# Exploring a minibinder's interface with a SnoaL-like protein

The starting design is a 93-residue helical minibinder. It lays helices 1 and 4 across the strands of its target, a SnoaL-like domain-containing protein from Alphaproteobacteria.

Target sequence: MPLVAAGGAQAMAPPALDMFCTLFYRQKQVRAAFERYVAADYIQHSNGMAQGREAAIKVLEPMFARPEFLINPVSTINQGALSIVILDVRVGTGIRAAVMDIFRWQDGLIREHWDLKQELTADQAATYFDRLRP

Starting design: SSEKEREHAYAVLLAALSILSSAIKDKEIKKEFEKAMKALSKLIQDPNRKTYRKARKALKRVLKLMEKNPEKVSKSHRKTMALIIIMFERAGS

Predicted structure:
């Protein structure tokens, strides 16, 4: 049952995901976003990352601070406690990738995370994200 | 959920399948991903009960094949596929 009377707001991602995407991806406020929206003991399934919120912050904060690292959330869905964010990622002039982040939410916090990356050729990148835009 | 919300969800899931498939090296599993992506694309283009059922079946065949071949895919990849299917079914309900 939607909590909002007007139509378009019901189709949007839940407020927590939208706020997290803004703070974390668009504003690159890694610590603020994780301290607000990620459980201290969240489970990370990304290969090679240490477990827990603080370990993730220590890896991601310097990575996001790099001026050549660009990450833009293109599209999201929520279904129950699960979210997918599709990201357009660019690193310098050479790397373009589509990344998906999958989050499991519980009690307003991210409790689990999975991600995968597909590096894109220039031809692939030209149209990859077109269907995903609202 | 509205028709536009379902179409949007299916487009996101199509991208998720593309990304997951790119992480898989096994040719038989990748071919099954291609079939599932084609079926989901058809559902997006011509949404009806038949195209929905075909997309659902194709997605489930991918997971079944991954489960039968655990040495060819990681546990995380299998879980990701299962999550995609859950989200697909919820979007279609």
């Amino acid at each position: 049952m939607p909590l909002v009377a007007a139509g378009g707001a019901q189709a949007m991602a839940p407020p927590a995901l939208d706020m997290f995407c803004t703070l974390f991806y668009r504003q690159k406020q890694v610590r603020a976003a994780f301290e607000r929206y990620v459980a201290a003991d969240y489970i990370q399934h990304s290969n090679g990352m240490a477990q827990g919120r603080e370990a993730a912050i220590k890896v991601l904060e310097p990575m996001f601070a790099r001026p050549e690292f660009l990450i833009n959330p293109v599209s999201t869905i929520n279904q129950g406690a699960l979210s997918i964010v599709i990201l357009d990622v660019r690193v310098g002039t050479g790397i373009r990738a589509a990344v998906m982040d999958i989050f499991r939410w519980q009690d307003g916090l991210i409790r689990e995370h999975w991600d995968l990356k597909q590096e894109l050729t220039a031809d692939q990148a030209a149209t990859y994200f077109d269907r995903l835009r609202p | 959920s509205s028709e536009k919300e379902r179409e949007h969800a299916y487009a996101v899931l199509l991208a998720a399948l593309s990304i997951l498939s790119s992480a898989i090296k096994d040719k038989e599993i990748k071919k099954e991903f291609e079939k599932a992506m084609k079926a989901l694309s058809k559902l997006i283009q011509d949404p009806n009960r038949k195209t929905y059922r075909k997309a659902r079946k194709a997605l489930k065949r991918v997971l079944k094949l991954m489960e039968k071949n655990p040495e060819k895919v990681s546990k995380s990849h299998r879980k990701t596929m299962a999550l995609i299917i859950i989200m697909f079914e919820r979007a279609g309900s």

On binder helix 1, V12 rests against target I77, I84 and I86, while I19 lies over the strands around target M100 and L116. From helix 4, L83 meets target L82 and W114, and M87 covers the patch around target I77 and I84.

All structures and outcomes here are computed predictions, untested by experiment. Each variant is compared with the parent sequence, meaning the best design so far. Replacements are always in the binder.

## Variant 1

What does E5→L, early in helix 1, do?

Prediction: The modelled interface is essentially unchanged. Neither glutamate nor leucine keeps steady contact with the target, so the added hydrophobic surface apparently has no partner. E5 stays.

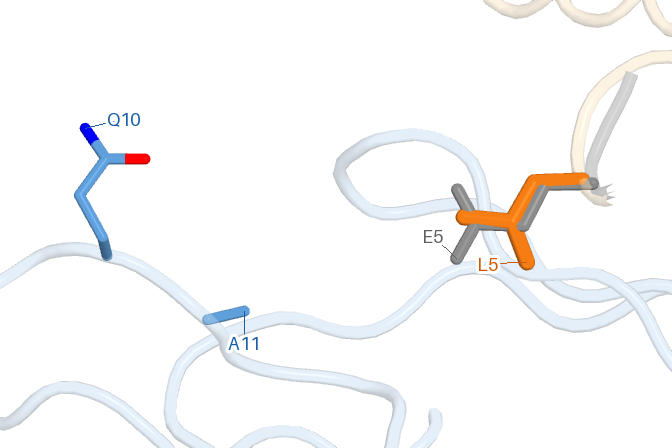
E5→L near target Q10 and A11, with the old side chain gray, the new one orange and target residues blue. Here and below, any dashes link polar atoms that lie close in one sampled model; the text follows the consensus of the predictions, so the two can differ.

## Variant 2

How do S22→Q in helix 1 and L83→M in helix 4 fare together?

Prediction: The modelled interaction gets much weaker. Glutamine lies against target Q118 as serine did, and methionine keeps leucine's contacts with target L82 and W114 while adding I102. These contacts do not explain the decline, and neither replacement can be singled out. Both are dropped.

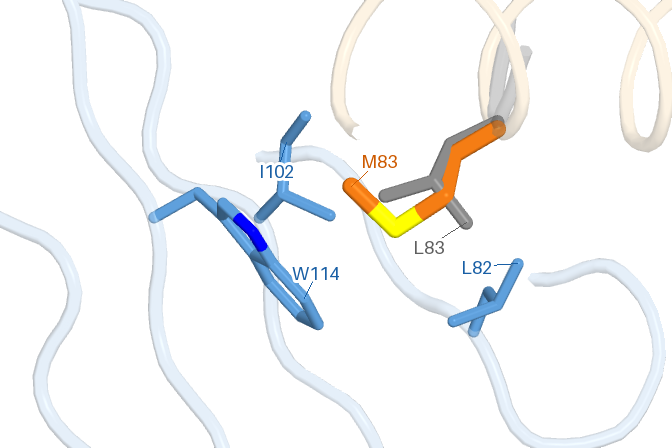
L83→M with target L82, I102 and W114.

## Variant 3

What follows from A11→M in helix 1?

Prediction: The replacement is computed to be strongly unfavorable. Alanine sits against target R131, whereas the methionine variant cannot be placed on the target with confidence. A long side chain may not fit where a methyl group did, so alanine remains.

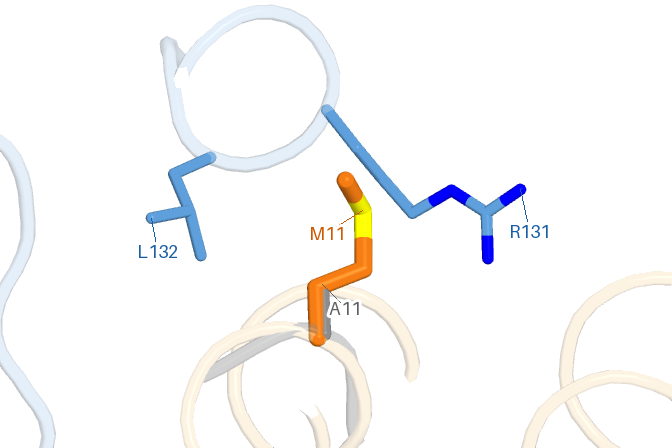
A11→M laid onto the earlier design's pose, with target R131 and L132.

## Variant 4

Does I44→V in helix 2 matter?

Prediction: The modelled interaction holds about level. Isoleucine only grazes target R131, and valine, one carbon smaller, makes no lasting contact. That marginal touch seems to contribute little. The parent sequence stands.

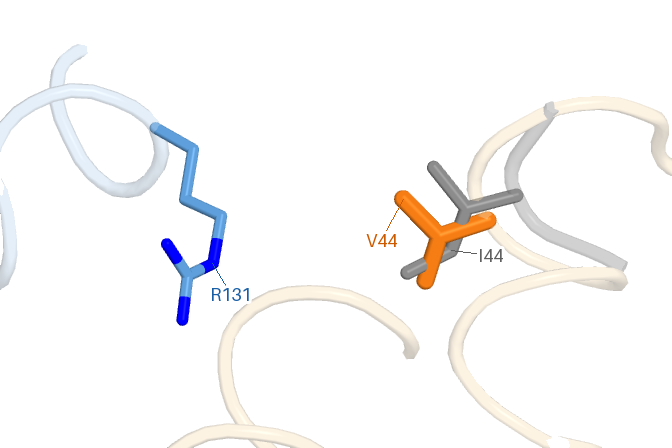
I44→V beside target R131.

## Variant 5

What happens with E5→R in helix 1 and K79→R in helix 4?

Prediction: Together they are computed to be roughly neutral. Position 5 still has no steady partner. At 79, arginine lies against target W114 as lysine did, plausibly because both offer a long, positively charged side chain to the aromatic ring. Neither is adopted.

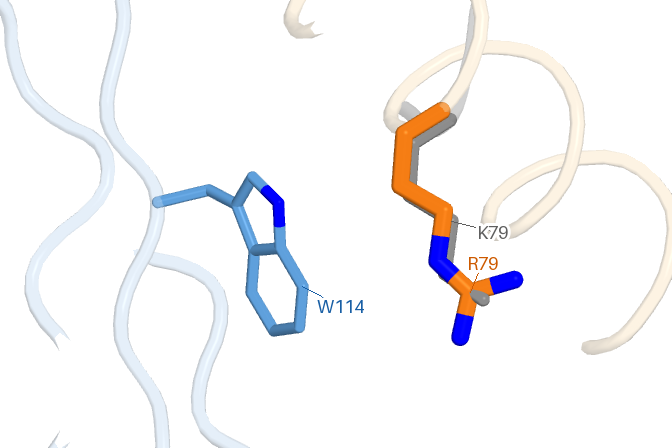
K79→R beside target W114.

## Variant 6

How does R90→K in helix 4 compare?

Prediction: There is little change in the modelled interface. Arginine rests on target Q79 and hydrogen-bonds to its backbone. Lysine keeps the packing without the bond, and binder L14 picks up contact with target R131. The bond appears dispensable here, but R90 stays.

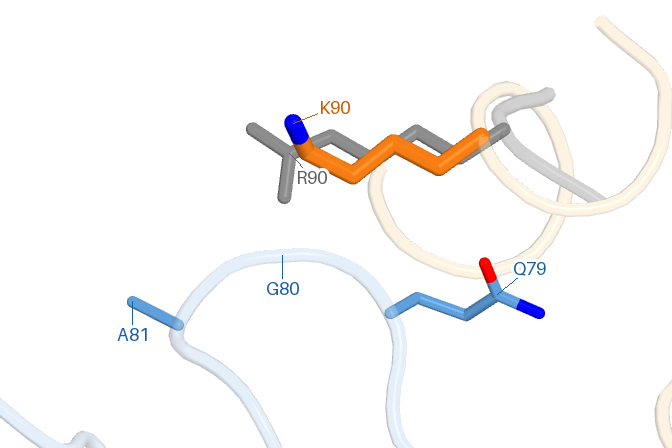
R90→K with target Q79, G80 and A81.

## Variant 7

What about R90→S at the same position?

Prediction: The modelled interface deteriorates sharply. Serine still touches target Q79 and forms a hydrogen bond to it, in place of arginine's bond to the backbone. Its smaller surface might matter, but the contacts give no clear explanation. Arginine is retained.

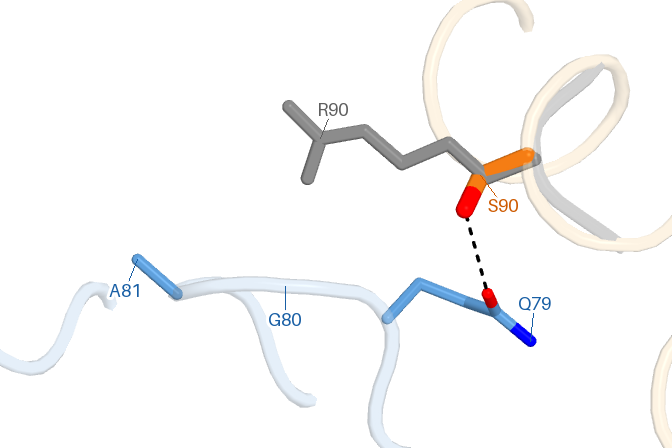
R90→S with target Q79, G80 and A81.

## Variant 8

What is the effect of H77→F in helix 4?

Prediction: This change is computed to be highly unfavorable. Histidine lies against target L116, but with phenylalanine no reliable binding arrangement emerges. Although a hydrophobic ring might seem suited to a leucine neighbor, histidine's smaller size or polarity may be important. H77 remains.

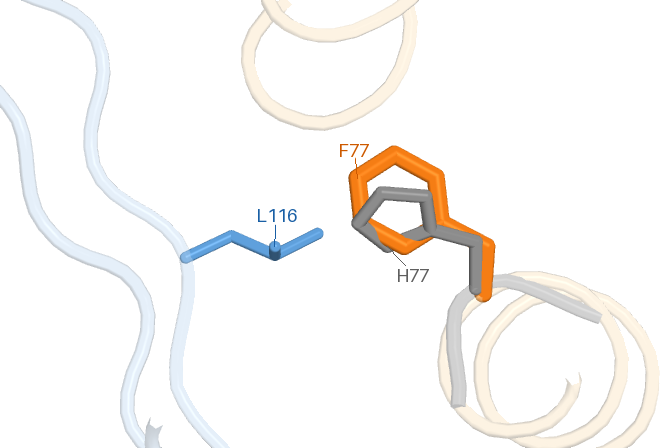
H77→F with target L116.

## Variant 9

Where does S18→Y in helix 1 lead?

Prediction: A much weaker modelled interaction results. Serine hydrogen-bonds to target Q118. With tyrosine, the binder adopts a different pose in which residue 18 has no steady target contact. The bulky ring probably cannot occupy serine's place, despite also carrying a hydroxyl. The variant is set aside.

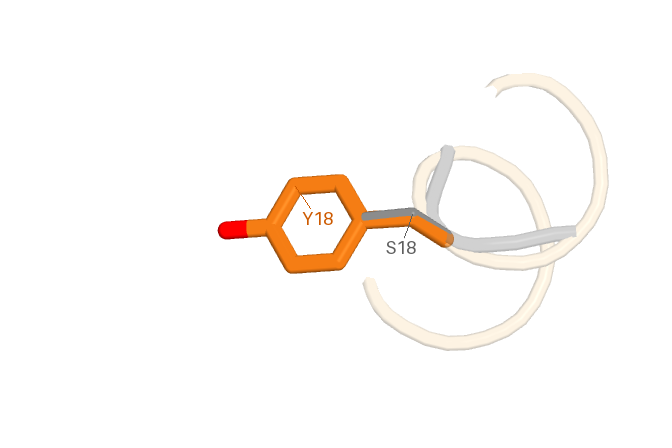
S18→Y, with the old binder laid onto the new pose and no target residue close enough to draw.

## Variant 10

How does S41→E in helix 2 fare?

Prediction: The modelled interaction gets stronger. Serine scarcely reaches target R131, while the longer, negatively charged glutamate forms a salt bridge with it. This charge pairing is the likely source of the gain. The variant becomes the parent sequence.

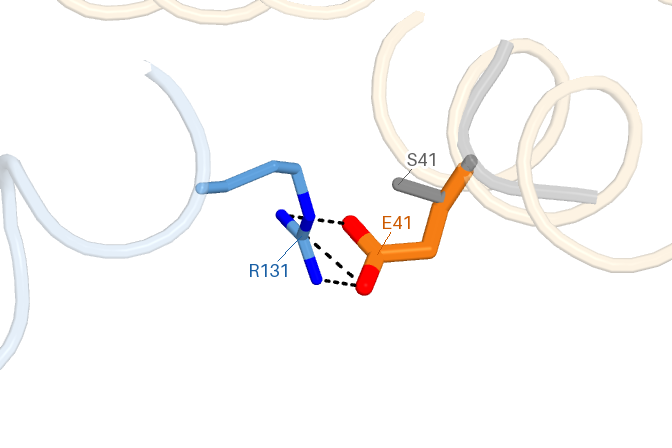
S41→E beside target R131.

## Variant 11

What comes of pairing A9→I in helix 1 with M87→F in helix 4?

Prediction: The modelled interface improves greatly. Alanine only brushed target I77 and Q79, whereas isoleucine sits firmly against I77. Phenylalanine takes over methionine's contacts with target I77, Q79, L82, S83 and I84. Elsewhere, binder A16 gains target M100 and binder L83 gains target I102, while binder L13 and A15 lose target I77 and I86, respectively.

A branched side chain and a rigid ring may fill this largely hydrophobic patch more snugly, though their separate contributions are unknown. Both enter the parent sequence.

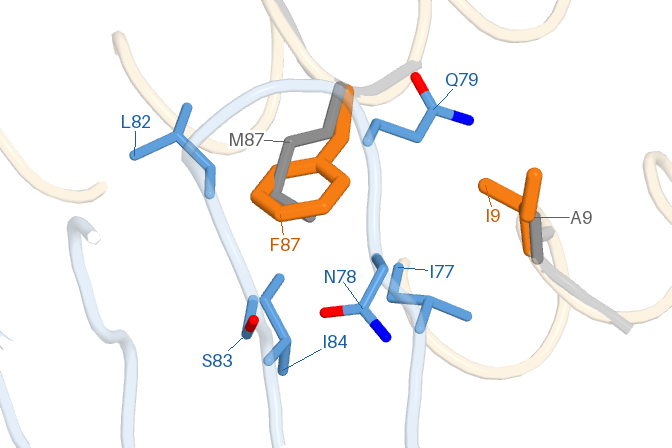
M87→F and A9→I with target I77, N78, Q79, L82, S83 and I84.

## Variant 12

What does E41→V in helix 2 change?

Prediction: The modelled interaction is about as strong as before. Valine gives up the salt bridge and only skims target R131. Whatever glutamate offered over serine earlier, the bridge does not seem essential in this parent sequence. E41 is kept.

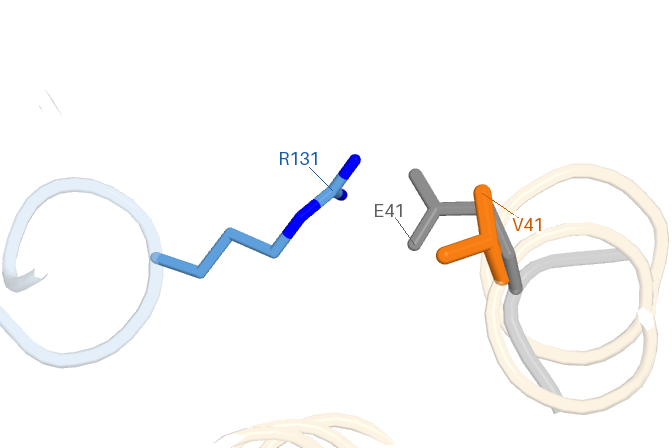
E41→V beside target R131.

## Variant 13

How does the interface respond to F87→W in helix 4?

Prediction: It deteriorates markedly in the model. Tryptophan touches the same target residues as phenylalanine, but its neighbors shift. Binder L83 loses target I102 and W114, and binder R90 loses its hydrogen bond to the target Q79 backbone. Binder L13 and T80 gain target I77 and M100, respectively. The larger ring may disturb how helix 4 sits. F87 stays.

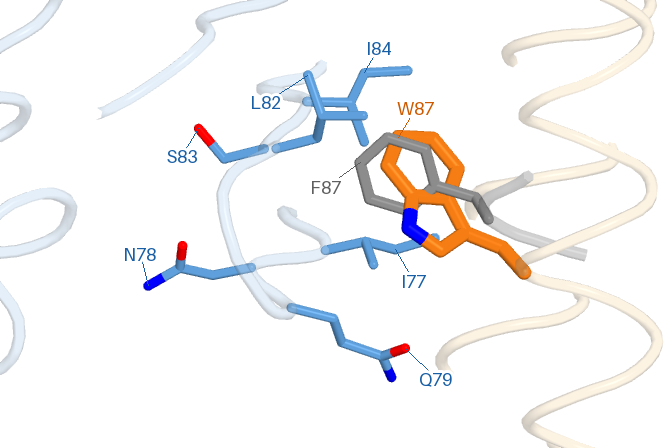
F87→W with target I77, N78, Q79, L82, S83 and I84.

## Variant 14

What results from T80→I in helix 4?

Prediction: The replacement is computed to be favorable. Threonine makes only glancing contact with target M100, I102, W114 and L116. Isoleucine settles against the last three, and binder A15 regains target I86. A larger, nonpolar side chain likely complements this hydrophobic cluster better. I80 joins the parent sequence.

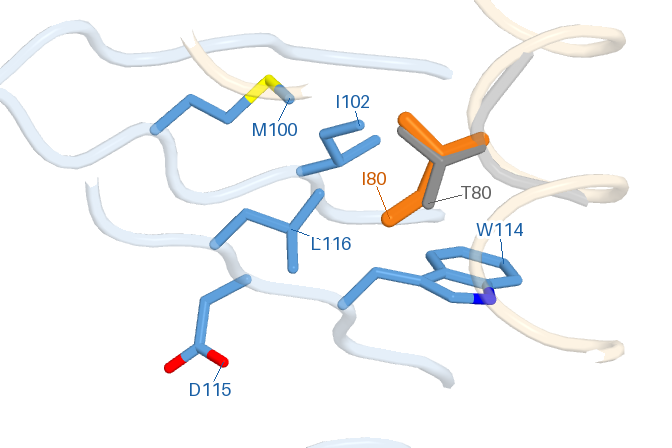
T80→I with target M100, I102, W114, D115 and L116.

## Variant 15

What happens with A15→W in helix 1?

Prediction: The modelled interaction becomes far weaker. Alanine touches target I86 and L132. Tryptophan also reaches target A98, M100 and Y128, hydrogen-bonding to the last, and binder H8 gains target P134.

However, H8 loses its bond to the target T76 backbone, binder A11 leaves target R131, and binder S18 loses its bond to target Q118. The ring seems to win its contacts by displacing helix 1. Alanine is retained.

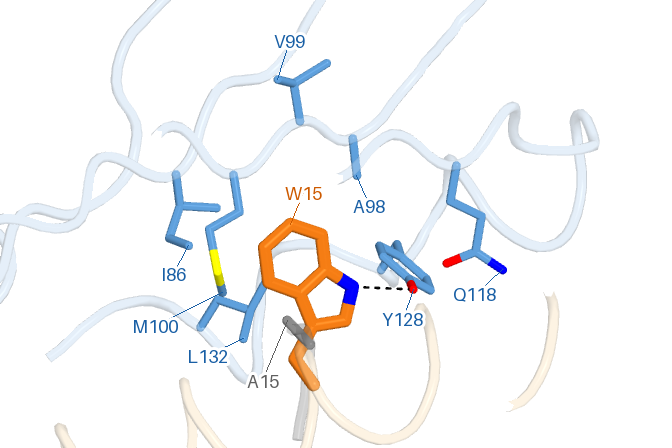
A15→W with target I86, A98, V99, M100, Q118, Y128 and L132.

## Variant 16

How does I80→R in helix 4 turn out?

Prediction: It is computed to be very unfavorable. Arginine keeps target W114 and L116, trades I102 for M100, and hydrogen-bonds to the target D115 backbone. Binder A16 loses target M100. The new bond probably cannot repay the cost of placing a charge among hydrophobic side chains. I80 remains.

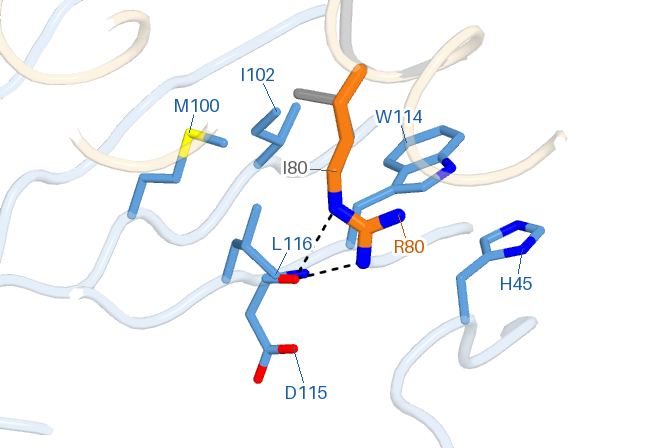
I80→R with target H45, M100, I102, W114, D115 and L116.

## Variant 17

What does R90→T in helix 4 do?

Prediction: The modelled interface is practically unaltered. Arginine in this parent sequence rests on target Q79 without a hydrogen bond, and threonine does likewise. A long, charged side chain thus seems unnecessary here. Serine was tried on an earlier parent, so its poor result cannot simply be attributed to lacking threonine's methyl group. R90 stays.

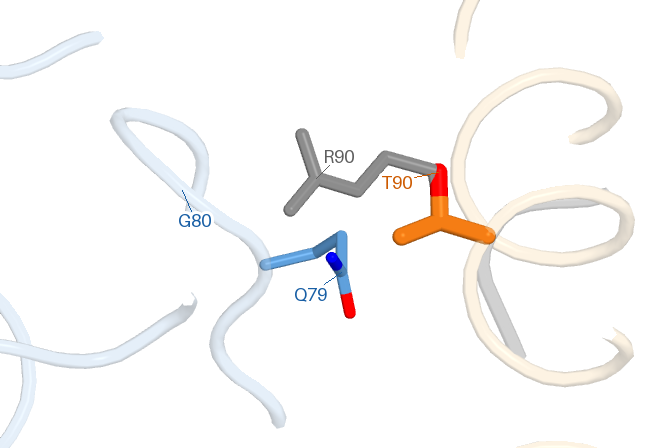
R90→T with target Q79 and G80.

## The resulting design

The best design overall is variant 14, carrying A9→I, S41→E, T80→I and M87→F. Its modelled interaction is much stronger than that of the starting design, and its interface is predicted with confidence.

Final sequence: SSEKEREHIYAVLLAALSILSSAIKDKEIKKEFEKAMKALEKLIQDPNRKTYRKARKALKRVLKLMEKNPEKVSKSHRKIMALIIIFFERAGS

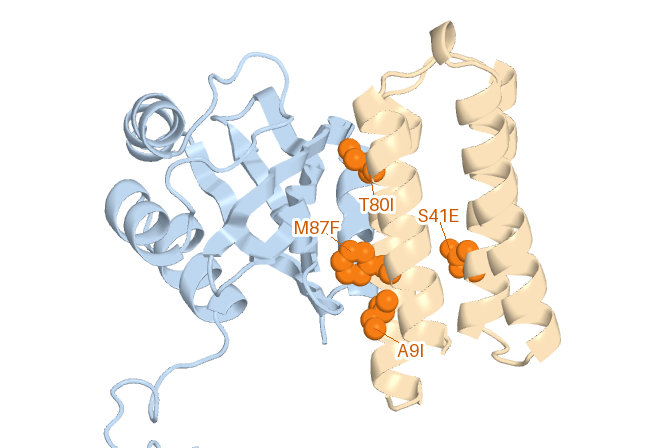
The whole final complex, with the target pale blue, the binder pale orange and side chains that differ from the start as orange spheres.

## What this target wants from a binder

The predictions favor well-fitted hydrophobic side chains over the target's strands. Binder I9 and F87, introduced together, join V12 on the patch around target I77 and I84. Isoleucine at binder position 80 suits target I102, W114 and L116, alongside binder L83. Binder I19 spans the strands near target M100 and L116, though it was never varied.

Where helix 1 runs close to the target, the predictions favor small residues: alanine at 11 and 15, and serine at 18, bonded to target Q118. Binder H8 adds hydrogen bonds to target S75 and the T76 backbone. Near target R131, glutamate at binder position 41 is preferred to serine, although valine later does about as well. Binder positions 5, 44, 79 and 90 tolerate some substitution.

The predictions argue against bulky side chains at binder positions 11, 15 and 18, phenylalanine at 77, arginine at 80, tryptophan at 87, and Q22 combined with M83. Serine at 90 is also disfavored in the parent where it was tried. Extra contacts alone do not ensure a stronger modelled interaction, especially when neighboring residues lose theirs.